# An antibody Fv against Immunity protein 68

The target was Immunity protein 68 from Bacillales, or possibly one domain of it. Its binding site combined helices and loops rich in acidic residues with hydrophobic patches and the N-terminal segment.

Target sequence: MLKRKWEKNMYISKWWGDLIGGSDDSLALVDYLEQLDSTNVTLNQILKDLGLDVLLSEGDLKSGGSIGFDIKNANGTFRAELDIACSALIDLSAIVLESQKSGYVDLHDLDEDRKSRKLYIDASEEKRNLLRDELYKFSRDPLAYELAELVPVDDMKELAEKEKMIADELAPLS

Starting Fv: VH: EVQLVESGGGLVQPGGSLRLSCEASEIALSFSNMNWVRQAPGKGLEWVSIIQPRGKTYYADSVKGRFTISRDNSKNTMYLQMNSLRAEDTAVYYCARLHWTDYFDFWGQGTLVTVSS VL: QSVLTQPPSVSAAPGQKVTISCSGSSSNIGDNDVSWYQQLPGTAPKLLIYDNNKRPSGIPDRFSGSKSGTSATLGITGLQTGDEADYYCGTFDDSLDAYVFGGGTKLTVL

Structure prediction before any mutation:
């Protein structure tokens, strides 16, 4: 569909727009990125703002449920949610990979309805390793995750293959 | 097993309206490219409309401005609101999932819409 | 009128082979993968072939698909009376920004 024409500008276009980046949660994640005051942001700040830092340290993503964050604009502060935490982490990992490969990620390339805005995501080796390790956990046992109740088995296997490729590139093992 | 069950078909007069439903099980519509595909009696398949996981919608030219696809994620149900119905809209309407590499791998059994005076 | 052209009908005896053609253009078959659907009488369509030549689980290997240029072909060998159905090709059309089907081919097994 139309996604193929407008998504060709990214390194991650080979994955983005379906199970990765194609959900309502993906749009909420783009909403979060859009409201950032600066075009320069750290992965650590993103993880904190989304509540993923706490979830990764205290829980697990297999049954993690929703996470939430505040969006600020000229009209006030609004609460947004990401209903499936593991899906949000996979989407974020793809976005970080795009920023690494291209030097930025453009919000218009993530969602055609957004104005063009280039974000520069500074992702430390430590934080990239954290994302990679979670993606590997998913790829080894995708059917153990709550997402598997929402997505057919063959689609979950395809997702696991794609996100393992993202993990391999995000932080290659030495 | 994935199941798609359509309902809401029936007899309606030209110019009338009808709302179709498709209830899904073992697949979440919030992660699926969901479609309506129709088949007039004795004719071929015709793509009608799609709603993507992120909620964007697209329509065949033949139904633009008259039909509206929507969904309710909490009920895992997709809808087709059909307004200004015409005789040529008479068809079996199928709910179908389009895989991300563009093939329909899950189909409902269809619901019949008849537009006649 | 269909964007994709199929013969209206084909027939052959049990055990024989048939092919069903699907002719398109550069904006559809030329640039996009083709799928095939079987519709048994009185039933919903069923996916038969995807990604030009791949079979879903449960589809026997006597069904095959191929694509060359702007045309696609469904092959059926070892015909059985249970293969009597309508067969549709389908693909995305870049120009229309829409999914399109062929007009369908009625297979009769005599």
């Amino acid at each position: 569909m139309l996604k193929r024409k407008w998504e060709k500008n990214m390194y991650i276009s080979k994955w983005w727009g379906d199970l990765i980046g194609g959900s309502d949660d993906s749009l909420a994640l783009v909403d979060y990125l859009e409201q950032l005051d600066s075009t320069n942001v750290t992965l650590n700040q993103i993880l904190k703002d989304l509540g993923l830092d706490v979830l990764l340290s205290e829980g697990d993503l297999k049954s993690g449920g929703s996470i939430g964050f505040d969006i600020k604009n000229a009209n006030g502060t609004f609460r947004a949610e990401l209903d499936i935490a593991c899906s949000a982490l996979i989407d974020l990992s793809a976005i970080v990979l795009e920023s690494q490969k291209s030097g930025y990620v453009d919000l218009h390339d993530l969602d055609e309805d957004r104005k063009s805005r280039k974000l520069y995501i500074d992702a430390s080796e430590e934080k990239r390793n954290l994302l990679r390790d979670e993606l590997y956990k998913f790829s080894r046992d995708p059917l153990a995750y709550e997402l598997a109740e929402l997505v057919p088995v063959d689609d979950m296997k395809e997702l696991a293959e794609k996100e393992k490729m993202i993990a391999d590139e995000l932080a290659p093992l030495s | 097993e994935v199941q798609l069950v359509e309902s809401g078909g029936g007899l309606v007069q030209p110019g009338g309206s009808l709302r179709l439903s498709c209830e899904a099980s073992e697949i979440a519509l919030s992660f699926s490219n969901m479609n309506w595909v129709r088949q007039a009696p004795g004719k071929g398949l015709e793509w009608v409309s799609i709603i993507q996981p992120r909620g964007k919608t697209y329509y065949a030219d033949s139904v633009k401005g008259r039909f509206t696809i929507s969904r309710d994620n909490s009920k895992n149900t997709m809808y087709l609101q059909m307004n200004s119905l015409r005789a040529e809209d008479t068809a079996v309407y199928y709910c179908a999932r389009l895989h991300w590499t563009d093939y329909f791998d899950f189909w409902g059994q269809g619901t019949l819409v008849t537009v006649s005076s | 009128q269909s964007v994709l052209t199929q013969p209206p009908s084909v027939s052959a005896a049990p055990g024989q082979k048939v092919t069903i053609s699907c002719s398109g253009s550069s904006s559809n078959i030329g640039d996009n993968d083709v799928s095939w659907y079987q519709q048994l009488p009185g039933t919903a369509p069923k996916l038969l072939i995807y990604d030009n030549n791949k079979r879903p689980s449960g589809i026997p290997d006597r069904f095959s698909g191929s694509k060359s240029g702007t045309s696609a072909t469904l092959g059926i060998t070892g015909l059985q009376t249970g293969d009597e159905a309508d067969y549709y090709c389908g693909t995305f059309d870049d120009s229309l920004d829409a999914y399109v089907f062929g007009g369908g081919t009625k297979l009769t097994v005599l």

Residues were numbered sequentially along each chain. All structures and all shifts in binding came from computation, not measurement.

In the starting model, heavy-chain CDR-H1 lay against a hydrophobic patch that included target Leu150, Val151 and Pro152. Basic heavy-chain residues paired with target Asp24, Glu112, Asp113 and Asp155, while the light chain touched target Leu2. This Fv was the first baseline, the best design so far, from which each new design was made and against which it was judged.

## Heavy-chain Pro53Ile + Lys56Leu

The prediction for heavy-chain Pro53Ile + Lys56Leu was sharply reduced binding. In CDR-H2, Pro53 had grazed target Gly22, Ser23 and Asp24, and Lys56 had formed salt bridges with target Glu112 and Asp113. The variant could not be placed reliably. Lost charge pairing or an altered loop shape could have been responsible.

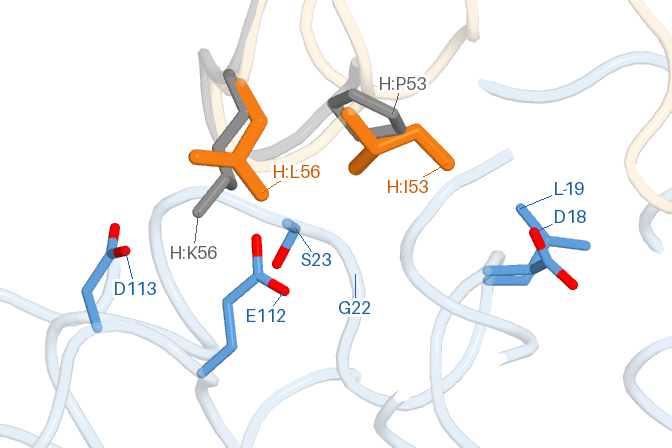
Heavy-chain Pro53Ile + Lys56Leu is overlaid on the earlier pose, with old side chains gray, new ones orange, and target residues including Gly22, Ser23, Glu112 and Asp113 blue. In every panel, a dashed line is a polar contact in that particular model; only those that persist from model to model count as bonds in the text.

## Heavy-chain Ile27Thr + His99Gly + Asp102Leu

Applied to this binder, heavy-chain Ile27Thr + His99Gly + Asp102Leu was predicted to be highly detrimental. Ile27 had rested against target Pro152 and His99 had hydrogen-bonded to target Glu158, whereas Asp102 had no consistent partner. No dependable complex emerged, and the effects of the three changes could not be separated.

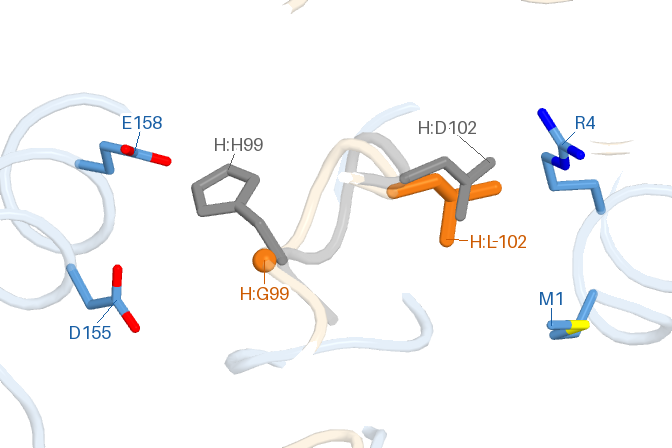
Heavy-chain Asp102Leu and His99Gly are overlaid on the earlier pose near target Met1, Arg4, Asp155 and Glu158.

## Heavy-chain Ile27Ala + Ser30Gly + Trp100Met

Against the baseline, heavy-chain Ile27Ala + Ser30Gly + Trp100Met lost heavily on predicted affinity. Ile27 had touched target Pro152, Ser30 had brushed target Ser23, and Trp100 had met target Asp18 while hydrogen-bonding to target Glu158. The variant's binding mode was uncertain, perhaps because the smaller side chains offered too little contact surface.

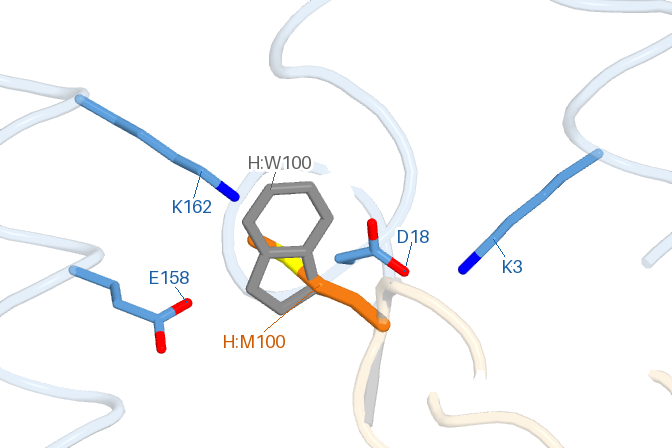
Heavy-chain Trp100Met is overlaid on the earlier pose near target Lys3, Asp18, Glu158 and Lys162.

## Heavy-chain Tyr58Arg

As for heavy-chain Tyr58Arg, the Fv ended up binding better in the prediction. Arginine kept the tyrosine's contact with target Leu2. Elsewhere, heavy-chain Ser30 gained packing and a backbone hydrogen bond with target Asp24, heavy-chain Asn33 reached target Met1, and light-chain Asp97 left target Leu2. A positive charge in CDR-H2 may have suited the acidic target, although Arg58 formed no salt bridge. The change was carried forward.

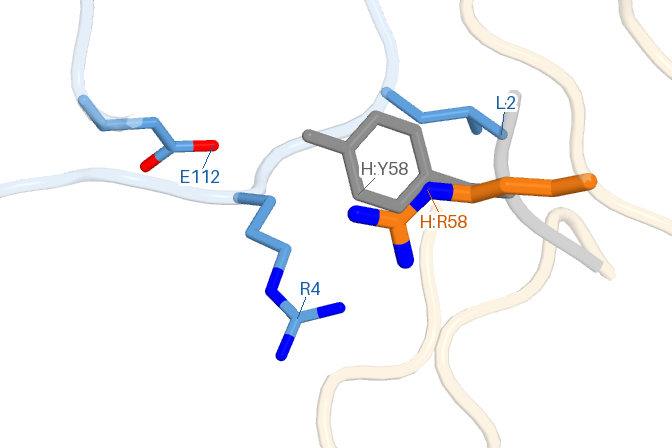
Heavy-chain Tyr58Arg is shown with target Leu2, Arg4 and Glu112.

## Heavy-chain Arg97Ile + light-chain Asp97Gln

For heavy-chain Arg97Ile + light-chain Asp97Gln, the computed verdict was much weaker binding. The CDR-H3 arginine had formed a salt bridge with target Asp155, while the CDR-L3 aspartate had scarcely reached target Lys3. The variant found no convincing placement. Removal of the salt bridge seemed the likelier cause, but it was not tested alone.

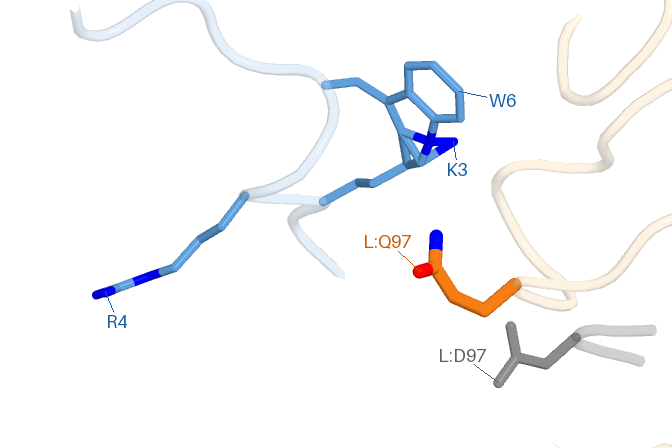
Light-chain Asp97Gln is shown with target Lys3, Arg4 and Trp6.

## Heavy-chain Ile50Leu

Introduced into CDR-H2, heavy-chain Ile50Leu was predicted to be detrimental to binding. Both isomers touched target Leu2, but heavy-chain Ser30 lost its hold on target Asp24, and heavy-chain Pro53 lost contact with target Ser23. Moving the side-chain branch one carbon outward may have shifted how the neighbouring loops sat.

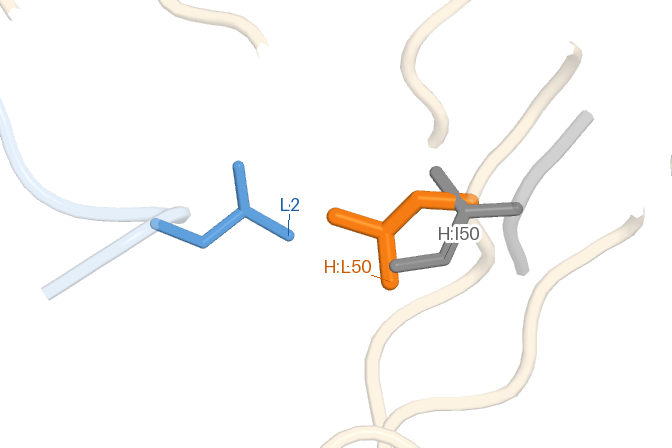
Heavy-chain Ile50Leu is shown beside target Leu2.

## Heavy-chain Ile27Leu + Ile50Leu

Compared with the baseline, heavy-chain Ile27Leu + Ile50Leu lost by a wide margin on computed affinity. The leucines still met target Pro152 and Leu2, respectively, and CDR-H2 gained contacts with target Gly22, Leu110 and Glu112. However, heavy-chain Ser30 again parted from target Asp24, and heavy-chain Phe31 left target Ile84. The loss exceeded that of Ile50Leu alone, suggesting that Leu27 further unsettled CDR-H1.

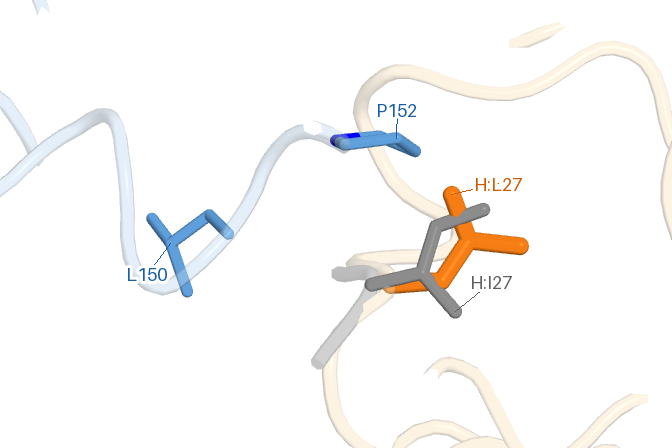
Heavy-chain Ile27Leu is shown with target Leu150 and Pro152.

## Heavy-chain Asn33Asp + His99Gly

With heavy-chain Asn33Asp + His99Gly, the modelled Fv ended up binding better. Asn33 had touched target Met1, whereas Asp33 lay against target Lys3 and formed a salt bridge with it. Gly99 gave up the histidine's backbone hydrogen bond to target Met1 and only grazed target Lys3.

Other CDR-H3 contacts with target Met1 disappeared, while heavy-chain Ile27 and Phe31 gained packing against target Val151 and Leu150, respectively. An acid facing the basic N-terminal segment was a plausible benefit, though neither change was isolated. Both entered the baseline.

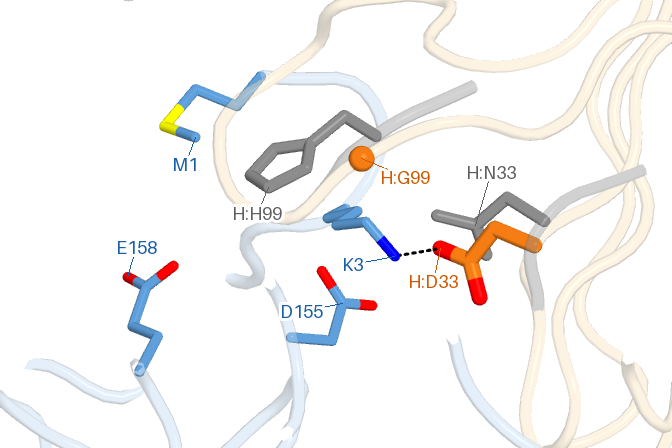
Heavy-chain Asn33Asp + His99Gly is shown with target Met1, Lys3, Asp155 and Glu158.

## Heavy-chain Ser30Ala + Pro53Leu + Arg97Tyr

The prediction for heavy-chain Ser30Ala + Pro53Leu + Arg97Tyr was greatly reduced binding. Ser30 had bonded through its backbone to target Asp24, Pro53 had fitted against target Gly22 through Asp24, and Arg97 had engaged target Pro152 and Asp155. No trustworthy structure resulted. Leucine may have crowded a close fit, and tyrosine could not replace the arginine's charge.

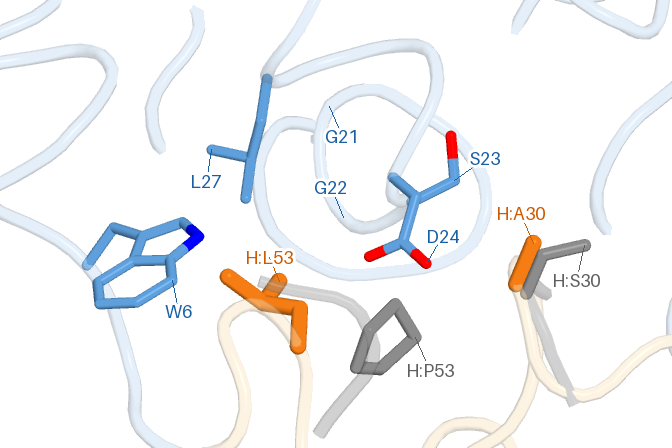
Heavy-chain Pro53Leu and Ser30Ala are shown with target residues including Gly22, Ser23, Asp24 and Leu27.

## Heavy-chain Ala28Ser + Tyr103Ala + light-chain Phe92Leu

Applied together, heavy-chain Ala28Ser + Tyr103Ala + light-chain Phe92Leu was predicted to be beneficial. Ser28 preserved the alanine's packing and backbone hydrogen bond with target Leu150. Tyr103 had only skimmed target Asp155, and Ala103 made no lasting contact. Light-chain Leu92 met target Leu2 and Lys3, where phenylalanine had met Met1 and Leu2.

Heavy-chain Asp33 switched its salt bridge from target Lys3 to Arg4, light-chain Asn32 hydrogen-bonded to target Lys3, and heavy-chain Ser30 added a hydrogen bond to target Asp24. Heavy-chain Arg58 lost a hydrogen bond to target Met1, and heavy-chain Leu98 left target Leu2. The N-terminal segment may have settled more favorably, but no single change could be credited. All three were kept.

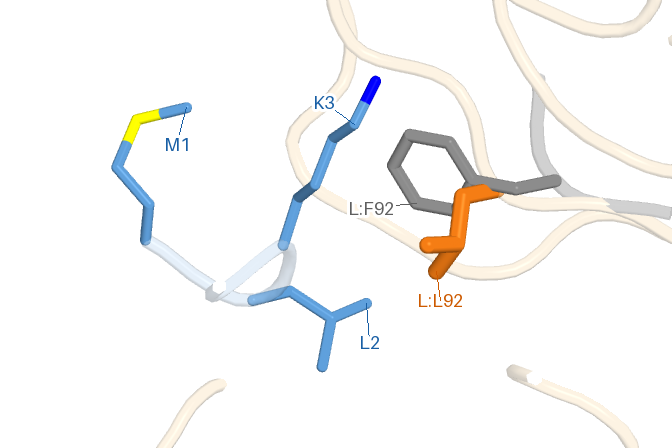
Light-chain Phe92Leu is shown with target Met1, Leu2 and Lys3.

## Heavy-chain Ser28Val + Ser30Tyr

Against the baseline, heavy-chain Ser28Val + Ser30Tyr fell far behind on predicted affinity. Val28 retained the contacts with target Leu150. Tyr30 spread across target Ser23, Asp24, Asp25 and Ile84 but lacked the serine's hydrogen bonds to Asp24. Heavy-chain Pro53 and Arg54 also lost packing against that aspartate, so the bulky ring may have displaced CDR-H2.

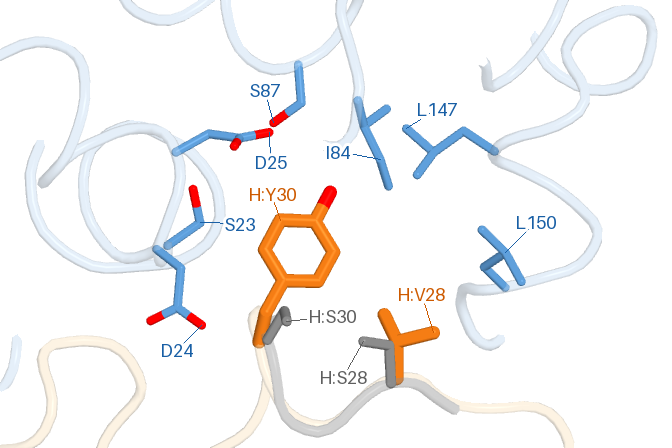
Heavy-chain Ser28Val + Ser30Tyr is shown with target residues including Ser23, Asp24, Ile84 and Leu150.

## Heavy-chain Pro53Glu + Arg58Thr

As for heavy-chain Pro53Glu + Arg58Thr, the Fv was expected to bind far worse. Pro53 had nestled against target Gly22 through Asp24, and Arg58 against target Met1. The new complex was poorly defined. Adding a carboxylate near target Asp24 while removing a positive charge probably ill suited this acidic surface.

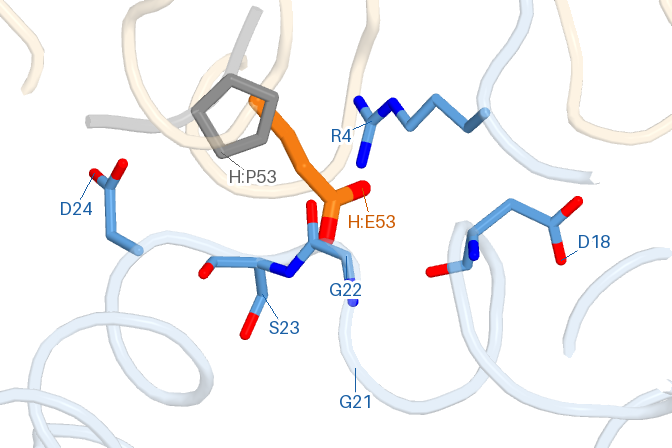
Heavy-chain Pro53Glu is overlaid on the earlier pose near target Arg4, Asp18 and Gly21 through Asp24.

## Heavy-chain Asp33Tyr

For heavy-chain Asp33Tyr, the computed result was reduced binding. Tyrosine exchanged the salt bridge with target Arg4 for packing against target Lys3 and a hydrogen bond to the backbone of target Gly17. Target Lys3 traded light-chain Asn32 and Leu92 for heavy-chain Leu98 and Gly99. The new contacts apparently did not repay the lost charge pair and light-chain support.

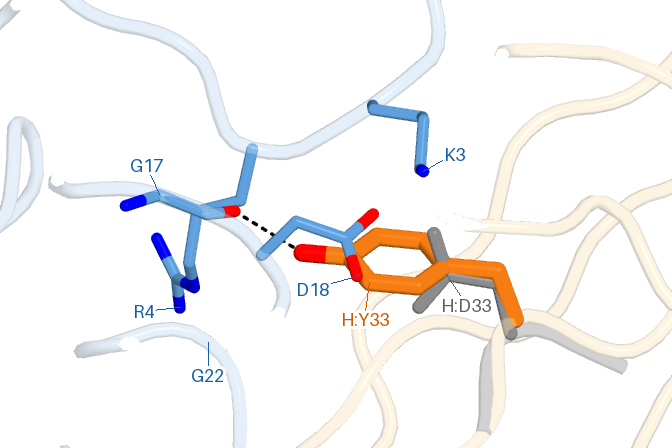
Heavy-chain Asp33Tyr is shown with target Lys3, Arg4, Gly17, Asp18 and Gly22.

## Light-chain Leu92Ile

Applied to this binder, light-chain Leu92Ile was predicted to be neutral. Isoleucine touched target Leu2 and Lys3 just as leucine had, suggesting that this CDR-L3 position tolerated either branching pattern. The baseline kept leucine.

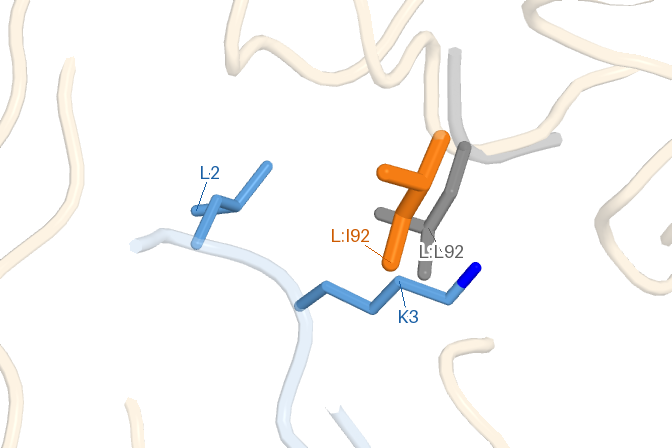
Light-chain Leu92Ile is shown with target Leu2 and Lys3.

## Heavy-chain Asp33Tyr + Arg97Ile + light-chain Leu92Gly

Relative to the baseline, heavy-chain Asp33Tyr + Arg97Ile + light-chain Leu92Gly lost badly on modelled affinity. The changes removed the charged partners of target Arg4 and Asp155, along with a side chain touching target Leu2 and Lys3. No reliable arrangement was found. The loss exceeded that of Asp33Tyr alone, implicating one or both of the other changes.

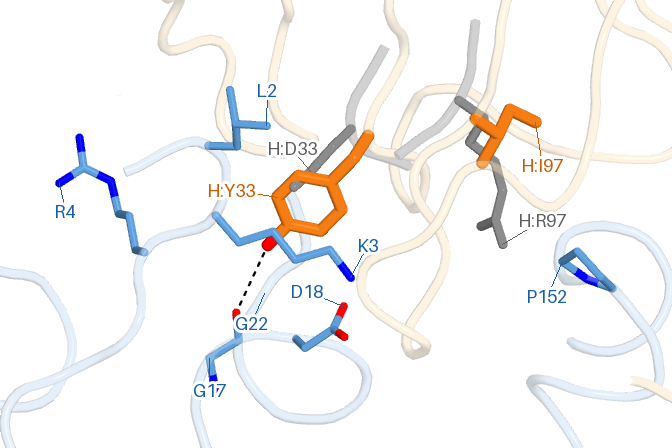
Heavy-chain Asp33Tyr and Arg97Ile are shown with target residues including Lys3, Arg4, Gly17 and Pro152.

## Heavy-chain Ser28Pro

With heavy-chain Ser28Pro, the Fv ended up with far worse predicted binding. Ser28 had shared a backbone hydrogen bond with target Leu150, as alanine and valine also had. Proline has no amide hydrogen to donate and restricts the backbone, which could explain the loss, although the variant's model was too uncertain to confirm this.

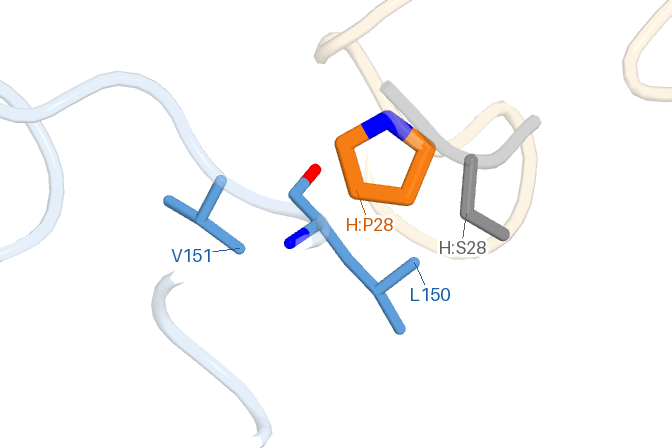
Heavy-chain Ser28Pro is shown with target Leu150 and Val151.

## Heavy-chain Pro53Ile + Lys56Leu

On the current baseline, the prediction for heavy-chain Pro53Ile + Lys56Leu was again sharply reduced binding. Here Pro53 had lain against target Gly22 through Asp24, and Lys56 had paired with target Asp111 and Asp113. The variant once more lacked a credible placement, suggesting that gains elsewhere could not offset this pair of changes.

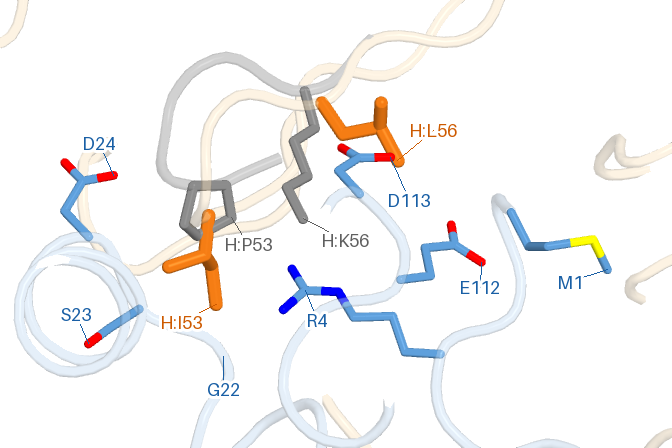
Heavy-chain Pro53Ile + Lys56Leu is overlaid on the earlier pose near target residues including Gly22, Asp24, Glu112 and Asp113.

## The resulting Fv

The best design carried heavy-chain Ala28Ser + Asn33Asp + Tyr58Arg + His99Gly + Tyr103Ala and light-chain Phe92Leu. It was predicted to bind far better than the starting Fv, and its interface was modelled with confidence.

Final sequence: VH: EVQLVESGGGLVQPGGSLRLSCEASEISLSFSDMNWVRQAPGKGLEWVSIIQPRGKTRYADSVKGRFTISRDNSKNTMYLQMNSLRAEDTAVYYCARLGWTDAFDFWGQGTLVTVSS VL: QSVLTQPPSVSAAPGQKVTISCSGSSSNIGDNDVSWYQQLPGTAPKLLIYDNNKRPSGIPDRFSGSKSGTSATLGITGLQTGDEADYYCGTLDDSLDAYVFGGGTKLTVL

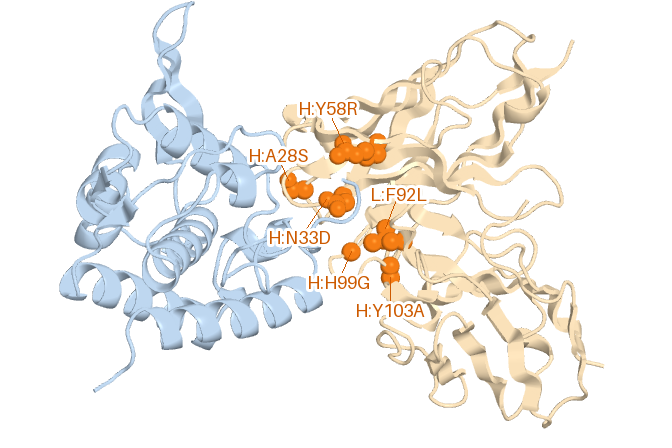
The whole final complex is shown with the target pale blue, the binder pale orange, and side chains that differ from the start as orange spheres.

## What the target asked of a binder

At the hydrophobic patch around target Leu150 and Pro152, the predictions favored a design with nonpolar heavy-chain Ile27, Phe31 and Phe106, and a residue at heavy-chain 28 able to keep its backbone hydrogen bond. Around target Asp24, they favored compact heavy-chain Ser30 and Pro53, supported by framework Arg71 and Asn73. The roles of the phenylalanines and framework residues rested on modelled contacts alone.

The favored charges matched the local surface: basic heavy-chain Arg54, Lys56 and Arg97 faced target aspartates, while acidic heavy-chain Asp33 faced target Arg4. Along the target's N-terminal segment, the predictions preferred isoleucine to leucine at heavy-chain 50 and arginine to tyrosine at heavy-chain 58, and accepted leucine or isoleucine at light-chain 92.

In the heavy chain, they argued directly against proline at 28 and tyrosine at 33. They also disfavored every design that replaced Ile27 or Pro53, put a bulky ring at 30, or removed the charge at 56 or 97, though those warnings came only from combined changes.